# Fitting a minibinder to a monooxygenase

The surface this binder covers, on a monooxygenase from Rhodobacterales, is built from helices and their connecting loops. Tryptophan and phenylalanine rings lie among charged side chains, and the 91-residue minibinder lays its strands across them. Nothing here comes from an experiment: structures and binding outcomes alike are computed.

Target sequence: MILALVQIPLSGPKRDHDAVAAQSLVSARFFRAVPGLRRKYYLNSEQGGGGVYEFATREDALAWFDGGWADWMQGRFGARPVLTLFDVPVVLDNVAAEVRVDGATVTPDWPEPPDEALARARPGWPLPTADQ

Starting binder: MSEEIFSEEELDKLKEHLKERYKEIAKENGDNTVVMVPYGDLLFFISKGGVLVKPLSKEAREKGKIKVTDEMIEELLKAMDEEGAEAVEDF

Predicted starting complex, target first:
Amino acid sequence: MILALVQIPLSGPKRDHDAVAAQSLVSARFFRAVPGLRRKYYLNSEQGGGGVYEFATREDALAWFDGGWADWMQGRFGARPVLTLFDVPVVLDNVAAEVRVDGATVTPDWPEPPDEALARARPGWPLPTADQ
Amino acid sequence: MSEEIFSEEELDKLKEHLKERYKEIAKENGDNTVVMVPYGDLLFFISKGGVLVKPLSKEAREKGKIKVTDEMIEELLKAMDEEGAEAVEDF
């Protein structure tokens, strides 16, 4: 799995939240069909915008970011995007209650805490509380 | 026997047609407008930054080149007029 971080350094005030959301929704319709794209976060900040892309493979990520993409983005936003690709060896997913290593769900052999630590912990530790 | 593959020159010709049409759309809708047009296994993004083309299937990606015809050009130009232009607010 590859996580692609795109940062678009924009000067000036932070973009309007509702405007970014509306524009992002328009493009999201088409990103549903992008090969190997599992998840995309559309980002907004005081330092600019960007995206986090979760791709199944490095080949899928490179196919998206190859050829003209950076030039097109620079022409659209007036700033050149910074792309960083990360290998993702481990995912902790508290929503799915899973730990994945290289995309496979595992049951880690975590040590049990000492009794003194358990006595000081909230009830139900280390599991999350309900409705978290 | 391989299929005949159009050159980058033909793709650039297609892009020039789309850029010219975009200028007319932007006159009416503003310079921050983005036009997004699906065509078969391709997705076209047209903006003031130019034309970006991305494959929507692994087969289209693996072929490596886009086959361009006069019919394709006409259909894309028509689709640009029929797809709503999406205005982007300046920041």

Every substitution is in the binder. Each variant is compared with the parent sequence, the best design up to that point.

## 1. What do Phe45→Met and Asp90→Asn do to the starting design?

They give a better predicted binder, which becomes the parent sequence. On the second strand, flexible Met45 keeps the phenylalanine's packing against target Trp64 and Trp72 and its backbone hydrogen bond to Trp72. Loop residue Asp90 has no lasting contact, whereas neutral Asn90 rests against target Gln23. Binder Ser47 also reaches target Arg76. Either substitution could account for the gain.

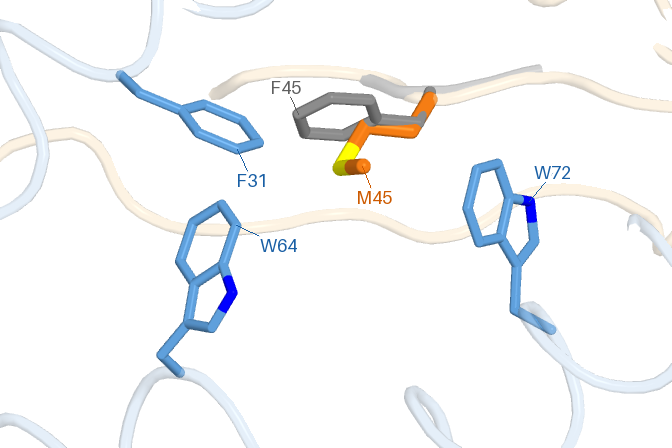
Phe45→Met beside target Phe31, Trp64 and Trp72, with the old side chain gray, the new one orange and target residues blue. Dashes in these pictures mark polar contacts in a single prediction; only those that persist from model to model count as bonds in the text.

## 2. How does the binder fare with Lys48→Glu and Gly50→Phe?

It is predicted to bind far worse. In the parent's loop, Lys48 lies against target Arg76 and the Gly50 backbone hydrogen-bonds to target Trp72. The variant cannot be placed reliably, so its contacts are unknown. A bulky ring may distort a turn that needs glycine, but the charge reversal could also contribute.

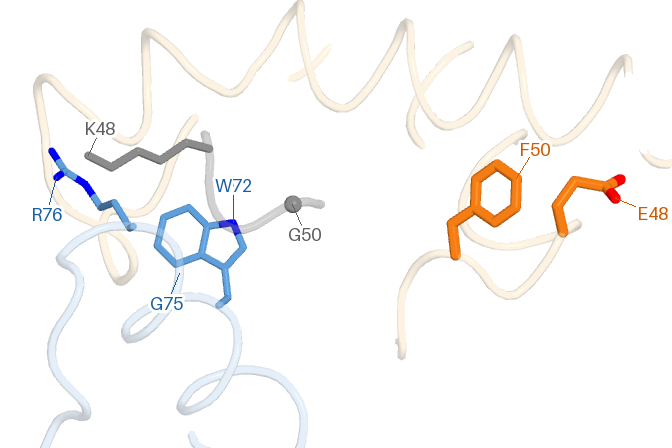
Lys48→Glu and Gly50→Phe, overlaid on the parent's pose, near target Trp72, Gly75 and Arg76.

## 3. What follows from Ile46→Tyr with Lys54→Leu?

This variant comes out far behind in the prediction. Ile46 only grazes target Trp72, and tyrosine finds no regular partner. On the third strand, Leu54 still packs against target Trp64, but it lacks the amino group with which lysine hydrogen-bonds to the backbone of target Ala63 and Trp64. That loss is the likelier cause.

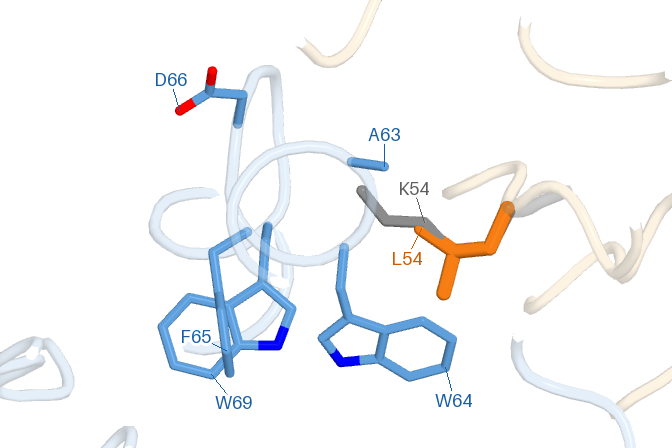
Lys54→Leu beside the target's Ala63, Trp64 and Asp66.

## 4. Which way do Leu52→Lys and Phe91→Ile move the prediction?

The pair is predicted to be harmful. Strand residue Leu52 lies against target Trp69 and Trp72. Lysine keeps Trp72 and forms a salt bridge with target Asp66, but gives up Trp69, while binder Lys54 loses its bond to target Ala63. The terminal residue 91 shifts from target Phe77 to Met73. A salt bridge may be poor compensation for hydrophobic packing between tryptophans.

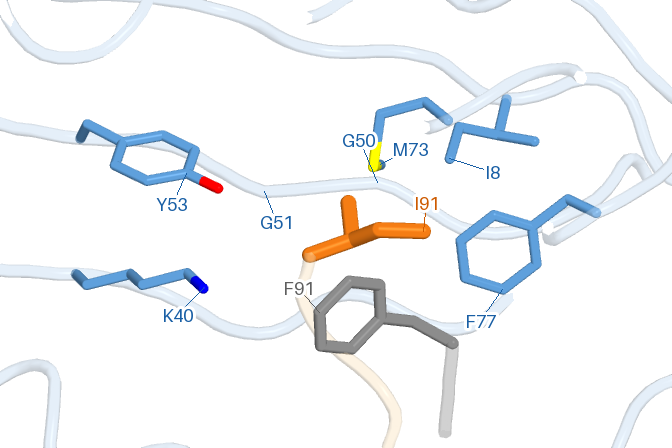
Phe91→Ile near target Met73 and Phe77, with the parent overlaid on the new pose.

## 5. What happens with Ile46→Gln and Lys54→Val?

The result is a much poorer predicted binder. Gln46 skims target Trp72 as isoleucine does. Val54 touches target Trp64 without lysine's hydrogen bonds, and binder Met45 loses Trp64. The binder's tail gains contacts with target Arg15, Phe31 and Arg76, though it leaves Gln23. As in variant 3, suspicion falls on the missing lysine, although position 46 changes both times.

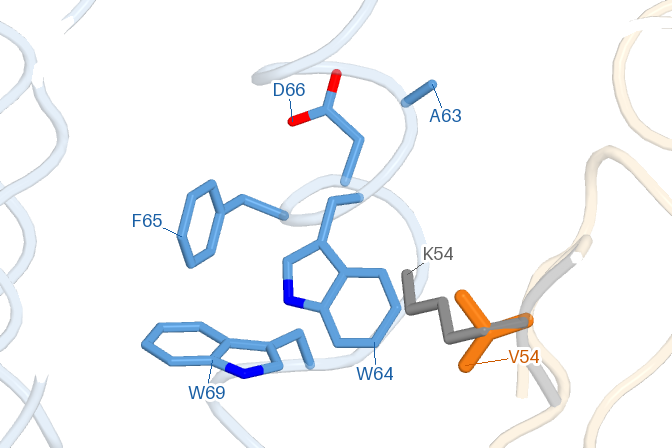
Lys54→Val next to target Ala63, Trp64 and Asp66.

## 6. How do Ile46→Val and Glu83→Gln compare with the parent?

They are predicted to be harmless, and the parent sequence stays. Val46 remains marginal to target Trp72. In the third helix, Glu83 only brushes target Arg29 in this parent, and Gln83 hydrogen-bonds to it, so a negative charge appears dispensable here. Binder Val88 leaves target Gln23 at no evident cost.

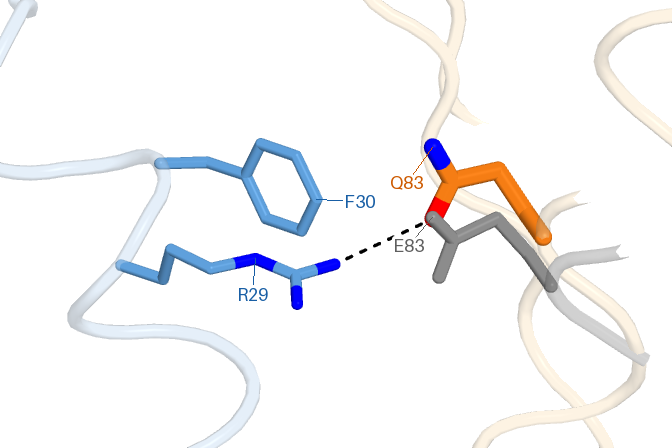
Glu83→Gln beside target Arg29 and Phe30.

## 7. What is the effect of Leu52→Phe with Pro55→Phe?

Predicted binding is far worse. Phe52 keeps leucine's contacts with target Trp69 and Trp72 and adds Trp64 and Gly68, while position 55 stays at the fringe of target Pro35. Other contacts appear too, although binder Ser47 loses target Arg76. The contacts do not explain so large a drop; the extra rings might strain the third strand.

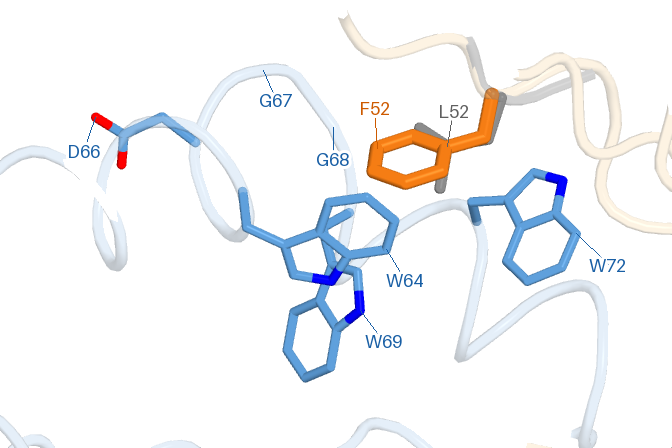
Leu52→Phe among target Trp64, Gly68, Trp69 and Trp72.

## 8. Where do Lys54→Asn and Asn90→Ile leave the design?

It comes out behind in the prediction. Asn54 packs against target Trp64 but, though polar, makes neither of lysine's backbone hydrogen bonds, perhaps because it is too short. Ile90 loses asparagine's contact with target Gln23, and binder Val88 leaves that residue too. Either site could be responsible, but every replacement of Lys54 so far accompanies a decline.

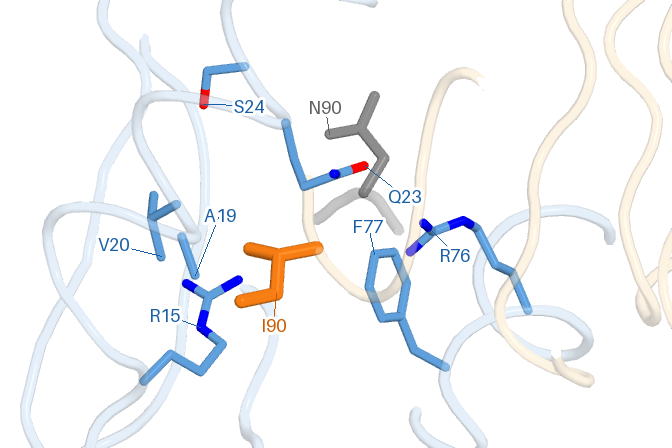
Asn90→Ile near target Gln23, Arg76 and Phe77.

## 9. What comes of Ser47→Glu and Asn90→His?

Together they are predicted to be very harmful. Glu47 still lies against target Trp72 and Arg76, but loses serine's hydrogen bond to Trp72 and forms no salt bridge. Binder Gly50 also loses its bond to Trp72, and Lys48 leaves Arg76, suggesting that the larger side chain unsettles the loop. Meanwhile His90 trades target Gln23 for a glancing touch on Arg76.

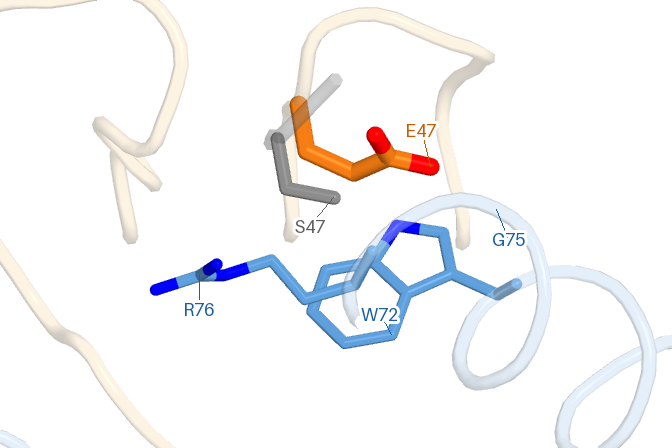
Ser47→Glu beside target Trp72, Gly75 and Arg76.

## 10. What do Ser57→Arg and Val88→Ile bring?

The prediction is essentially level, so neither is kept. Loop position 57 only grazes target Pro35 with either side chain. Ile88 keeps target Val26, exchanges Gln23 for Ser27 and adds a backbone hydrogen bond to Arg76. Binder Lys58, Glu89 and Phe91 gain partners too, so added contacts need not improve predicted binding.

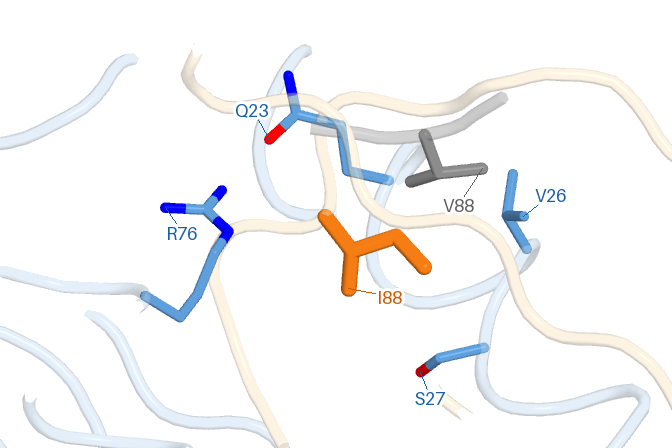
Val88→Ile near target Gln23, Val26, Ser27 and Arg76, with the parent overlaid on the new pose.

## 11. How does the design respond to Gly49→Glu and Asn90→Gln?

It is predicted to bind much worse. Gly49 sits lightly by target Trp72, Gly75 and Arg76. Glu49 presses against Gly75, while binder Ser47 and Lys48 lose Arg76 and Lys54 loses its bond to target Ala63. Gln90 moves from target Gln23 to Ser27. Glycine's backbone freedom may be what lets this loop settle, though the substitutions are not tested separately.

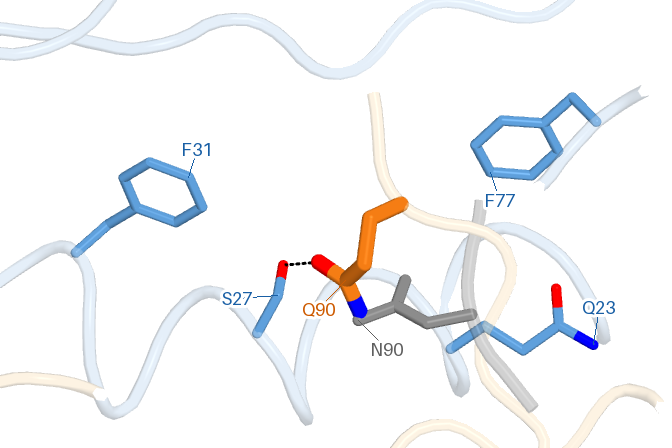
Asn90→Gln near target Gln23 and Ser27, with the parent overlaid on the new pose.

## 12. What results from Pro38→Gln and Phe91→Leu?

This variant comes out ahead in the prediction and becomes the parent sequence. On the first strand, Gln38 packs against target Phe30 as proline does. Leu91 gives up phenylalanine's contact with target Phe77, and binder Val88 leaves target Gln23, while binder Leu56 gains target Val34. The contacts offer no clear explanation. Glutamine might suit the strand better because, unlike proline, it has a backbone NH.

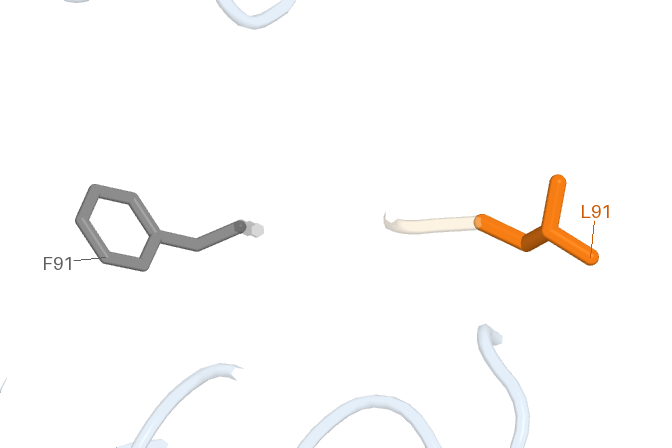
Phe91→Leu, with the parent overlaid on the new pose and no target residue close enough to draw.

## 13. How do Glu4→Lys and Glu28→Lys affect the design?

These charge reversals are predicted to be harmless, and the parent sequence is unchanged. Neither glutamate has a persistent target contact. Lys4 just reaches target Asp66, and Lys28, in the first helix, stays clear. Both probably lie too far out for their charge to matter.

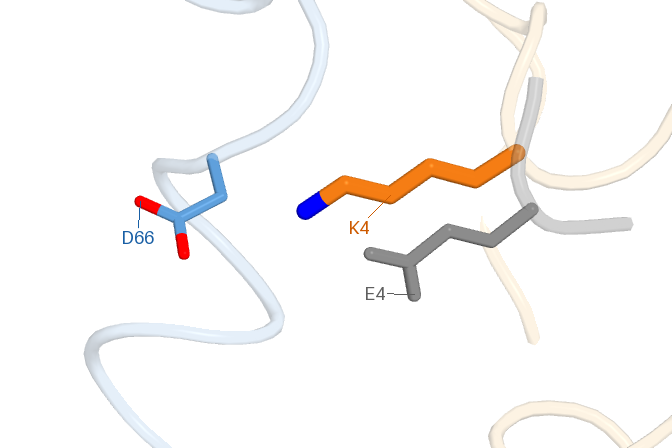
Glu4→Lys near target Asp66.

## 14. What about Glu20→Lys with Asn32→Asp?

Predicted binding hardly moves, and neither is adopted. Helix position 20 is off the interface before and after. Loop residue Asn32 has no regular partner, while Asp32 makes a backbone hydrogen bond with target Arg76. A bond at this presumably water-exposed edge may be worth little.

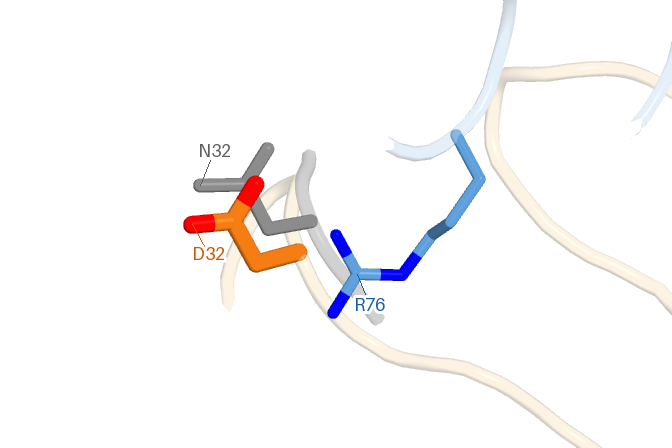
Asn32→Asp beside target Arg76.

## 15. What is the outcome of Pro55→Ala and Leu91→Gln?

The variant ties with the parent in the prediction and is set aside. Ala55 skims target Pro35 as proline does, neither residue at 91 settles on the target, and binder Met45 gains target Phe31. Proline thus seems unnecessary at 55, which points to Phe52 or the bulk of Phe55 as the trouble in variant 7.

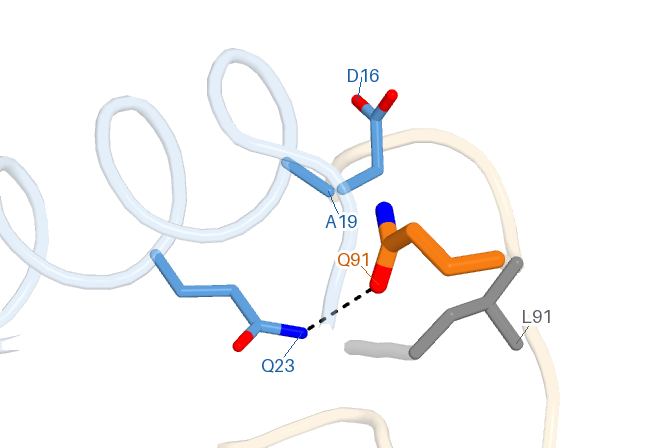
Leu91→Gln near target Asp16, Ala19 and Gln23.

## 16. How do Lys19→Leu and Asn32→Asp turn out?

They are predicted to be neutral and are not carried forward. Helix position 19 has no lasting target contact as lysine or leucine. Asp32 repeats its backbone hydrogen bond with target Arg76, again without evident benefit.

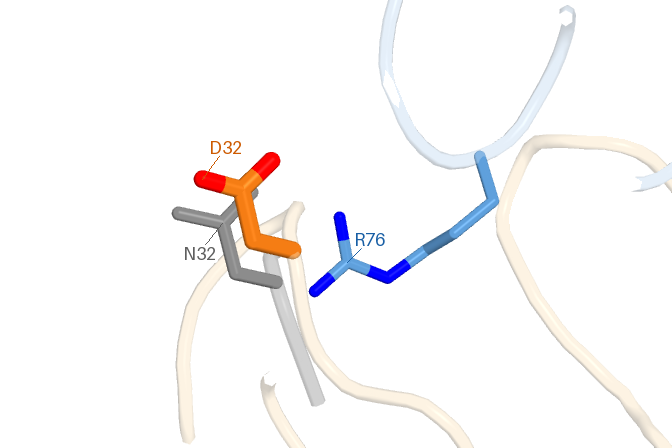
Asn32→Asp and the target's Arg76.

## What the target wants

The best design is variant 12, carrying Pro38→Gln, Phe45→Met, Asp90→Asn and Phe91→Leu. It is a far better predicted binder than the start, and its interface is modelled with confidence.

Final binder: MSEEIFSEEELDKLKEHLKERYKEIAKENGDNTVVMVQYGDLLFMISKGGVLVKPLSKEAREKGKIKVTDEMIEELLKAMDEEGAEAVENL

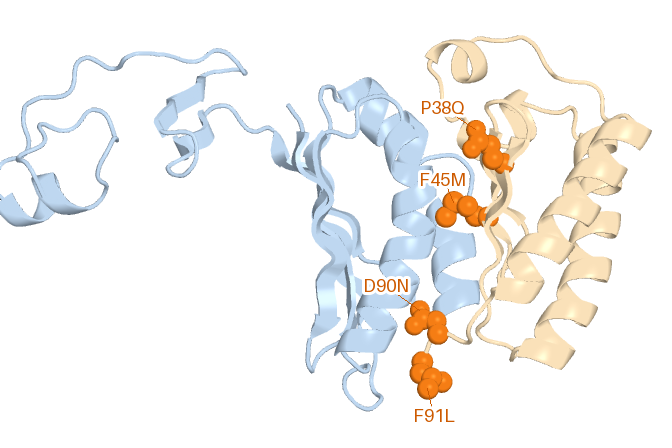
The whole final complex, with the target pale blue, the binder pale orange and the side chains that differ from the start as orange spheres.

The predictions favor medium-sized hydrophobic side chains over the target's rings. Binder Met45 covers Trp64 and Trp72, Leu52 covers Trp69 and Trp72, and Met36 and Leu43 join Gln38 on Phe30. They also favor lysine at binder position 54, apparently because it is long enough to lie along target Trp64 and hydrogen-bond to the backbone of Ala63, Trp64 and Asp66.

The binder loop against target Trp72 and Arg76 fares best with small Ser47, Gly49 and Gly50 around Lys48, and the tail with Asn90. At the rim, binder Arg61 and Glu83 form salt bridges with target Asp60 and Arg29, though glutamine seems acceptable at 83.

Since all substitutions come in pairs, the cautions are inferences. The predictions argue against shortening Lys54, putting a charge or a ring at 52, and introducing bulk or glutamate into the 47–50 loop. They give little reward for extra contacts at the edges.